# Computed mutational analysis of a nanobody against a Zn-ribbon/OB-fold protein

The target was a Zn-ribbon domain-containing OB-fold protein from Pseudomonadota; the sequence used may be one domain of it. The binder was a nanobody of 116 residues. Residues are numbered sequentially along each chain as shown, not by an antibody numbering scheme.

Target sequence: MQHATLPHPVPTPLSQPFWDGCRRRQITLQRCDDCGRFRFYPCEACPYCRSRDCTWTEIDARGTVYSWIIVRRSVDAVWQARAPYIAGIIELDIQKGLLIPAIVIDCPVDSVRAGMPVEVTFEQTDASTVVPRWRPVS

Starting nanobody sequence: QVQLQESGGGLVQAGGSLRLSCAASGNIFIGNPMGWYRQAPGKEREFVAGIFVIQTYYADSVKGRFTISRDNAKNTVYLQMNSLKPEDTAVYYCAAYDFFEQKTYWGQGTQVTVSS

Backbone model:
Amino acid sequence: MQHATLPHPVPTPLSQPFWDGCRRRQITLQRCDDCGRFRFYPCEACPYCRSRDCTWTEIDARGTVYSWIIVRRSVDAVWQARAPYIAGIIELDIQKGLLIPAIVIDCPVDSVRAGMPVEVTFEQTDASTVVPRWRPVS
Amino acid sequence: QVQLQESGGGLVQAGGSLRLSCAASGNIFIGNPMGWYRQAPGKEREFVAGIFVIQTYYADSVKGRFTISRDNAKNTVYLQMNSLKPEDTAVYYCAAYDFFEQKTYWGQGTQVTVSS
């Protein structure tokens, strides 16, 4: 079994509060206790001020599409069954430059655009796993 | 169908510099964190440097000597390695992470050898 070792969202002791938040249907991010800035990819030290003190904080998860690709082919059979789908990055409204990876749903793949407003929704994928999805606001 | 191709490895004297490149193809874009790992003989693969959009991350052992950067137009990540030491000798692997598949993609690796 290959575990990701980049600054990564795979459930580890460091990332577990994010996934626990998803099970409560909340987006929960690290907020630096010293500078107050939020970050997405879990890390022990704040990339802005180097503090090691943070509080996991539930946030208002609205944002806009920053970047995306349309995935038409995937080697993963589960994801191939969902193709074509939009794999994107959302810039969250609460903080400029706060970027989160996203699957954008309920949107024709040819209509997605930079700056498109989106909101979070949650998908239960099995008995214990809830993941975020993002859909156009309208 | 994600493919990662490393280049730029080789033999260099201690104190020298090398620049590694990793070209990505397939469903890899700026939203996939990318980075470099290395593995010396008999050791576990270890993180070296990573980049997500504009944020960079470094192992303590390379901070100040190595710089990671990304050219989005070429879908290529670079590792500039300065002030090389014999303990930097390893096979260097490019990696890309897909958050939704929860899967790491690996390149074939490129050998870096630092002679004293």

The modelled site was largely hydrophobic. It combined an N-terminal loop (L6 to V10), the aromatic pair F40 and Y41, and strands carrying W68, I69, A87 to I89 and L99 to I103. Polar and charged residues, among them R50, R73, S74 and D76, lay around it. In the starting model, CDR1 residue F29 and CDR2 residue F52 covered strand residues, while CDR3 supplied F99, F100 and E101.

No binding was measured for this document: structures and outcomes alike are computed. Each design was compared with the running best, which at first was the starting nanobody.

## 1. Y97→V/F99→L

This pair of CDR3 mutations was predicted to be strongly deleterious, and the running best was unchanged. Y97 had touched target P9 and V10, while F99 had sat against target F18, W19, F40 and P101. The variant's complex could not be modelled with confidence, so its new contacts are unknown. Both mutations removed an aromatic ring, which probably cost hydrophobic contact, but the two effects cannot be separated.

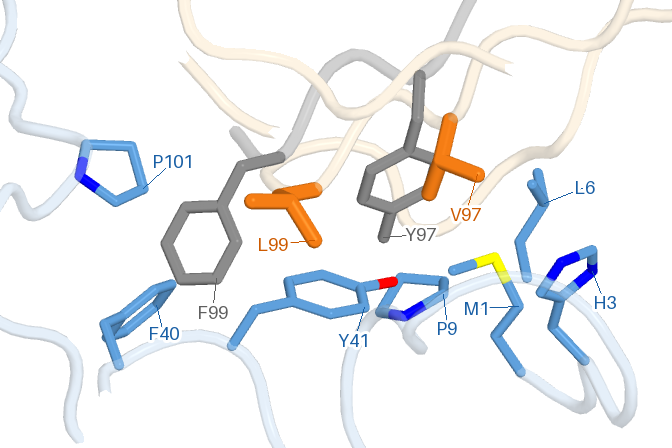
Close-up of Y97→V/F99→L, with the old side chains gray, the new ones orange and target residues, including P9, F40 and P101, blue. These views use one predicted model apiece and draw its polar contacts as dashes; the text follows the consensus of the predictions, so the two can differ.

## 2. F99→A/F100→W/E101→L

Three adjacent CDR3 mutations were together predicted to be deleterious, so the running best stayed in place. A99 kept only target P101 of the four residues F99 had contacted. W100 held on to P101, A102 and I103, and added A87 and a hydrogen bond to the backbone of A102. L101 still met W79 but lost E101's hydrogen bond to S74. The gains at position 100 apparently did not offset the small alanine and the lost polar contact.

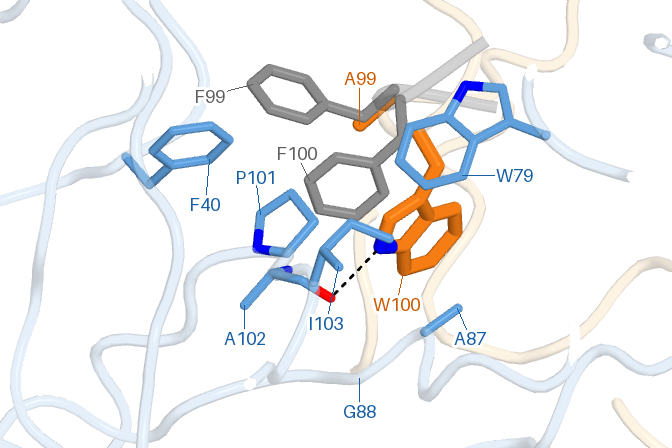
Close-up of F99→A/F100→W, with target F40, W79, A87, G88, P101, A102 and I103.

## 3. Q55→E/F100→L

This design, with one mutation in CDR2 and one in CDR3, was predicted to be strongly deleterious and was not carried forward. Q55 had rested on target P47, and F100 on target P101, A102 and I103. No reliable arrangement of the variant emerged. Leucine is hydrophobic but lacks the aromatic ring, and glutamate adds a negative charge; either could have contributed.

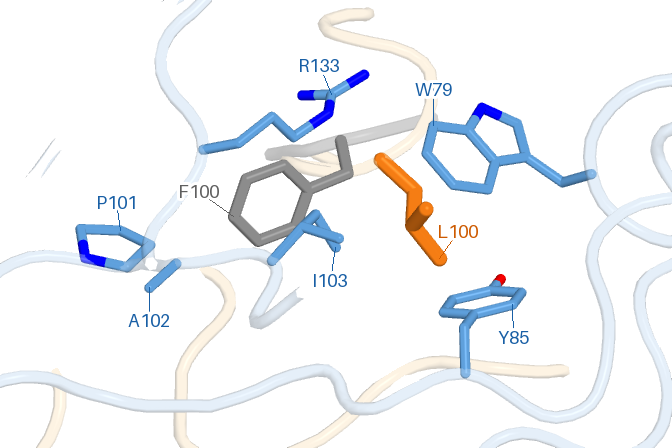
Close-up of F100→L, with target W79, Y85, P101, A102, I103 and R133.

## 4. D98→N/Q102→G

These CDR3 mutations were predicted to be neutral overall, and the running best was kept. Neither D98 nor N98 had a lasting contact with the target. Q102 had only brushed P11 and W19, and G102 only brushed H8, P9 and V10. The binder shifted: F52 exchanged Y41 for F40 and P101, V53 reached I89, and N27 lost V71. Little contact was at stake at either mutated position, which may be why the prediction hardly moved.

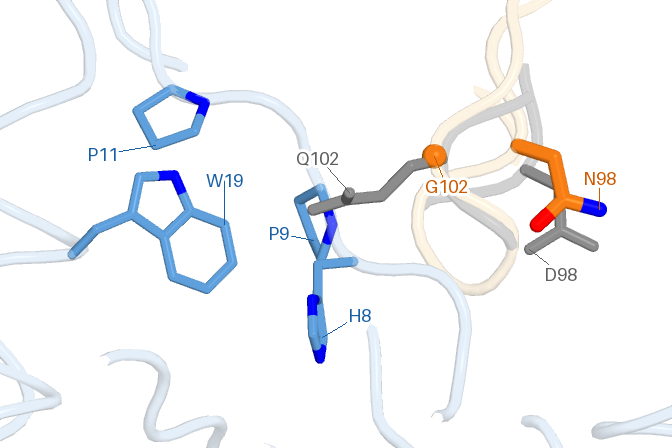
Close-up of D98→N/Q102→G, with target H8, P9, P11 and W19.

## 5. G31→S/F52→Y

Together, this CDR1 mutation and this CDR2 mutation were predicted to be strongly deleterious, leaving the running best as it was. G31 had made only marginal contact with target Y41 and I89, whereas F52 had lain against Y41 and L99. The variant's placement was too uncertain to interpret. Tyrosine keeps the ring but adds a polar hydroxyl, which may suit this hydrophobic spot poorly; serine's share is unknown.

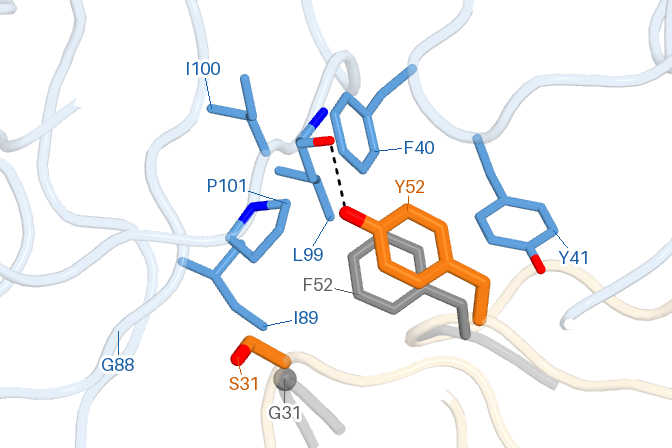
Close-up of G31→S/F52→Y, with target F40, Y41, G88, I89, L99, I100 and P101.

## 6. F29→V/F52→V/E101→T

This triple mutation across the three CDRs was predicted to be deleterious, and the running best was retained. F29 had covered target W68, I69, A87, G88 and I89; V29 held none of them. V52 kept Y41 but not L99, and T101 lost both the hydrogen bond to S74 and the contact with W79. The binder also settled in a different pose. Valine's smaller side chain probably could not fill the space of phenylalanine, though the three effects remain entangled.

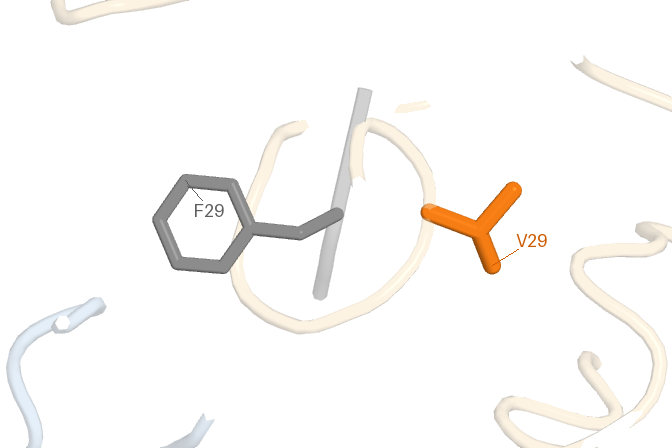
Close-up of F29→V, with the old binder laid onto the new pose and no target residue close enough to be drawn.

## 7. F100→Y/Q102→E

This CDR3 pair was predicted to be beneficial and became the running best. F100 had contacted target P101, A102 and I103. Y100 kept all three, added A87 and G88, and formed a side-chain hydrogen bond to the backbone of G88. Residue 102 stayed peripheral, trading slight contact with P11 for H3 while remaining near W19. After a shift in pose, F52 reached F40 and P101, and V53 reached I89, but N27 lost its hydrogen bond to the R73 backbone. Tyrosine's mix of aromatic surface and polar hydroxyl plausibly helped, although Q102→E was not tested alone.

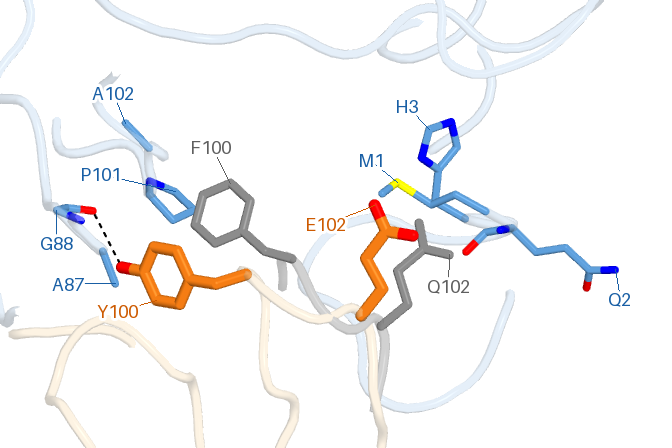
Close-up of F100→Y/Q102→E, with target M1, Q2, H3, A87, G88, P101 and A102.

## 8. Y57→R/F99→L/E101→S

Combining one CDR2 and two CDR3 mutations was predicted to be strongly deleterious, and the running best did not change. Y57 had rested on target Y41, C43 and P47, and F99 on P7, F40 and P101. E101 had hydrogen-bonded to S74 and Y85 while lying against W79. The model could not place the variant dependably. The design gave up two aromatic rings and a negative charge at once, so the loss cannot be assigned to one of them.

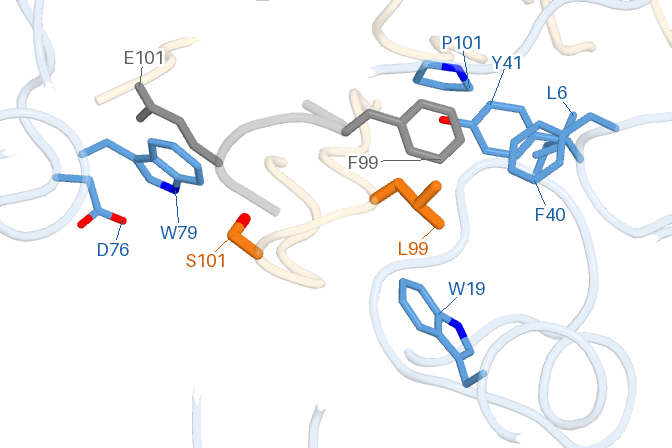
Close-up of F99→L/E101→S, with target L6, W19, F40, Y41, D76, W79 and P101.

## 9. N32→F/T104→E

These mutations, in CDR1 and CDR3, were predicted to be beneficial, and the design was carried forward as the running best. Neither position had a lasting target contact before or after the change. Elsewhere, Q55 gained a hydrogen bond to target Y48, while F29 lost S67, F52 lost F40 and F99 lost P7. These contacts do not explain the improvement.

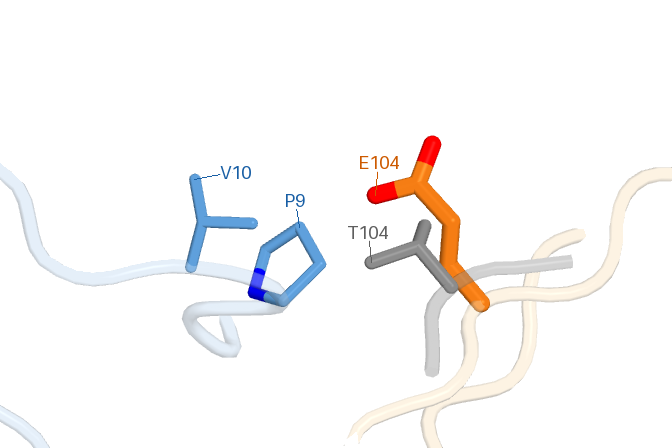
Close-up of T104→E, with target P9 and V10.

## 10. N27→R/P33→M/Y97→N

This triple mutation, two changes in CDR1 and one in CDR3, was predicted to be beneficial and replaced the running best. N27 had only grazed target R73; R27 made a side-chain hydrogen bond to that residue's backbone. M33 preserved P33's contact with Y41. N97 kept H8 but lost P9. Arginine's longer, polar side chain may have helped at the rim, but no single mutation can be credited.

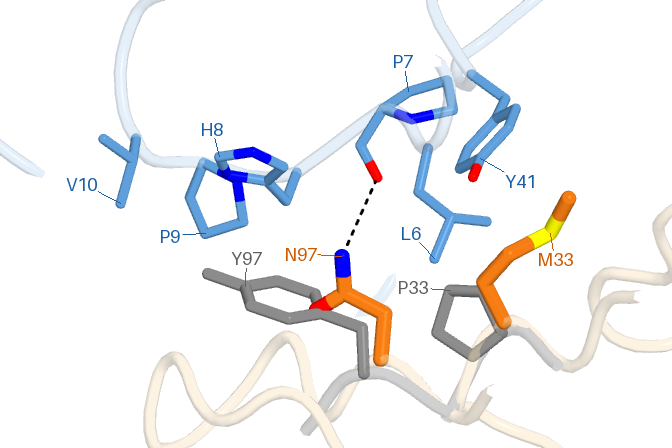
Close-up of P33→M/Y97→N, with target L6, P7, H8, P9, V10 and Y41.

## 11. F99→Q/Y100→E

Changing these neighboring CDR3 aromatics was predicted to be strongly deleterious, so the running best remained. F99 had contacted target F40 and P101. Y100 had covered A87, G88, P101, A102 and I103, with its hydrogen bond to the G88 backbone. The variant yielded no trustworthy pose. Replacing two rings with a polar and a charged side chain probably suited this mainly hydrophobic surface badly.

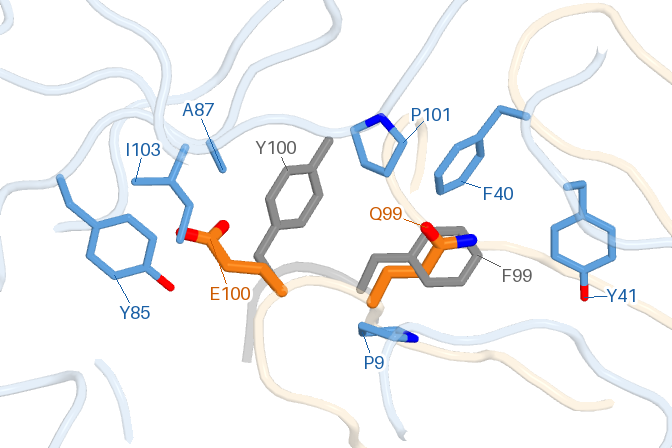
Close-up of F99→Q/Y100→E laid onto the earlier design's pose, with target P9, F40, Y41, Y85, A87, P101 and I103.

## 12. F29→Y/F52→I

This CDR1 and CDR2 pair was predicted to be strongly deleterious and was set aside. Y29 kept only I69 of the target residues F29 had met, losing W68 and I89. I52 kept P101 but lost F40, L99 and I100. The pose shifted, and M33 came away from Y41. Isoleucine is hydrophobic but not aromatic, so it may have replaced F52 poorly; this design alone cannot separate that from the change at position 29.

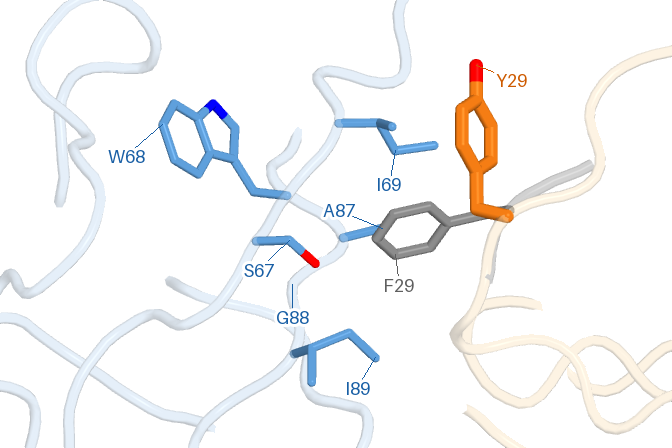
Close-up of F29→Y, with target S67, W68, I69, A87, G88 and I89.

## 13. R27→K/F52→E

With one mutation in CDR1 and one in CDR2, this design was predicted to be strongly deleterious, and the running best stood. K27 lost the hydrogen bond to the R73 backbone and rested on target W79 instead. E52 gave up F40, L99, I100 and P101 for Y41 alone. In the shifted pose, F29 lost W68 and I69, although the backbones of Q1 and I28 gained hydrogen bonds to D76 and Y85. A negative charge in F52's hydrophobic setting was probably costly, but lysine's part is unresolved.

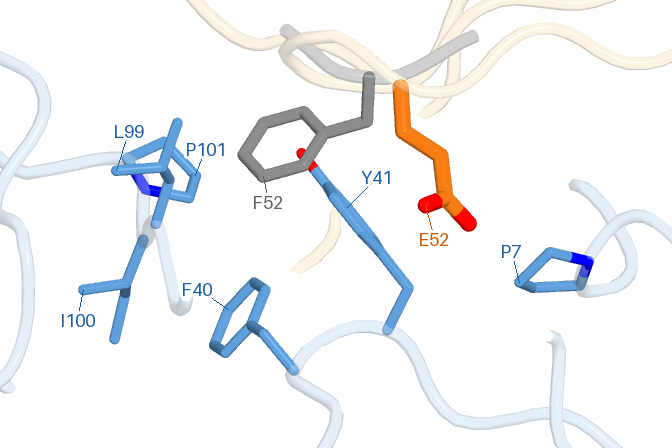
Close-up of F52→E, with target P7, F40, Y41, L99, I100 and P101.

## 14. R27→Y/F29→L

These two CDR1 mutations were predicted to be deleterious, and the running best was kept. Y27 lost the hydrogen bond to the R73 backbone and came only marginally near target I69 and V71. L29 retained a faint contact with I69 but lost W68 and I89. The pose moved: F99 left P101 for S15 and F18, Y100 lost A87, and Y57 lost Y41. Losing both arginine's polar contact and the ring at position 29 may have weakened CDR1's hold.

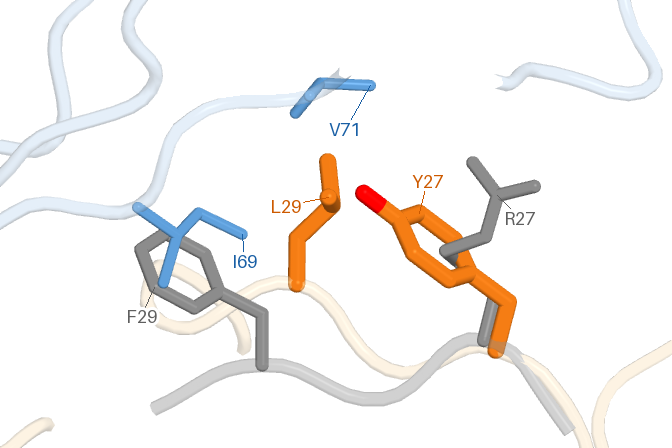
Close-up of R27→Y/F29→L, with the old binder laid onto the new pose and target I69 and V71 shown.

## 15. F29→Y/Y58→F

This CDR1 and CDR2 pair was predicted to be neutral, so the running best was not replaced. Y29 kept target W68, I69 and I89, touched S67, and hydrogen-bonded to S67 and to the backbones of S67 and W68. F58 lost Y58's slight contact with R50. Elsewhere, D60 lost its salt bridge with R50, and E101 came close to the like-charged D76. The new polar contacts may have been offset by these electrostatic losses.

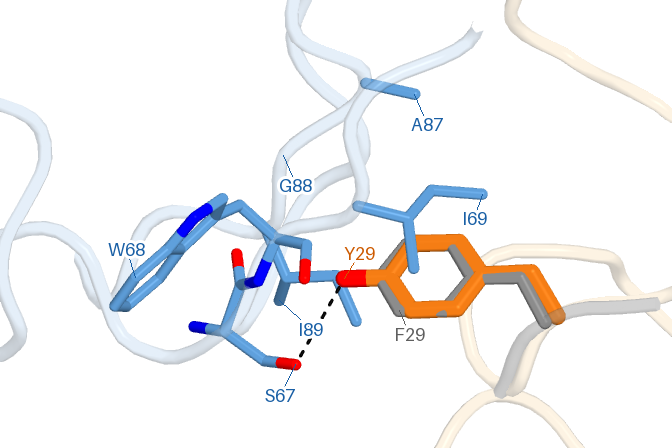
Close-up of F29→Y, with target S67, W68, I69, A87, G88 and I89.

## 16. G31→I/Y100→F/E101→G

This combination of one CDR1 and two CDR3 mutations was predicted to be strongly deleterious, and the running best was unchanged. I31 gained contact with target A87, G88 and I89, but F29 lost W68, I69 and I89. F100 left the strand residues and the G88 hydrogen bond for F18, W19 and P132. G101 lost E101's hydrogen bonds to S74 and Y85. Removing two polar side-chain contacts probably hurt, although the bulkier residue 31 may also have contributed.

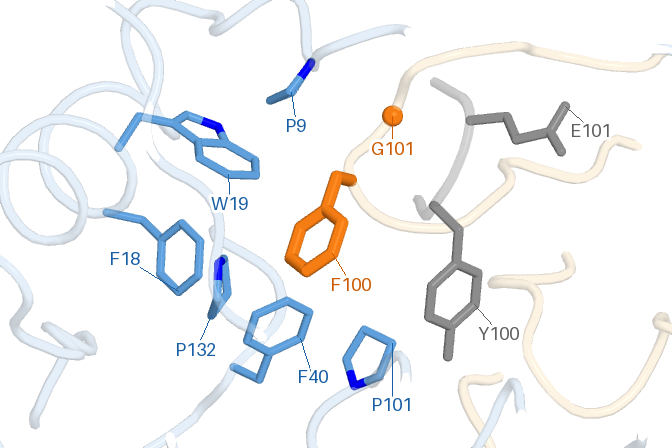
Close-up of Y100→F/E101→G, with the old binder laid onto the new pose and target P9, F18, W19, F40, P101 and P132 shown.

## Final design

The overall best was the design from section 10, predicted to be far better than the start. It carried N27→R, N32→F, P33→M, Y97→N, F100→Y, Q102→E and T104→E.

Final nanobody sequence: QVQLQESGGGLVQAGGSLRLSCAASGRIFIGFMMGWYRQAPGKEREFVAGIFVIQTYYADSVKGRFTISRDNAKNTVYLQMNSLKPEDTAVYYCAANDFYEEKEYWGQGTQVTVSS

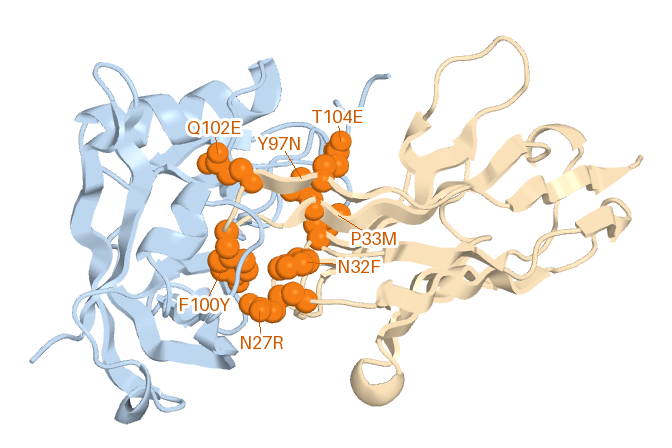
The whole final complex, with the target pale blue, the binder pale orange and the side chains that differ from the start shown as orange spheres.

## What this target wants from a binder

The predictions favor aromatic side chains against the hydrophobic strands and the F40/Y41 region. At binder position 52, phenylalanine was kept over tyrosine, valine, isoleucine and glutamate, although each was tested alongside other mutations. At position 99, every design that replaced phenylalanine with leucine, alanine or glutamine fared worse, again in combination. Position 29 appears to need a ring: tyrosine was tolerated in a neutral design, whereas designs with valine or leucine lost ground.

Position 100 favors tyrosine, which can cover target A87, G88 and P101 to I103 while hydrogen-bonding to the G88 backbone. Designs with tryptophan, leucine or glutamate there did worse, as did the return to phenylalanine, but none was a single-mutation test.

Around the rim, the predictions favor polar side chains matched to particular partners: arginine at 27 for the R73 backbone, and glutamate at 101 for S74 and Y85. In the final model, D60 also pairs with target R50, and K103 with target D76. Every design that replaced E101 was predicted to be worse, though always with other changes.

Best avoided are charges among the hydrophobic contacts, small or non-aromatic substitutes at 29, 52 and 99, and loss of the polar contacts at 27 and 101. The benefit of N32→F/T104→E remains unexplained by contacts, so it offers no general rule.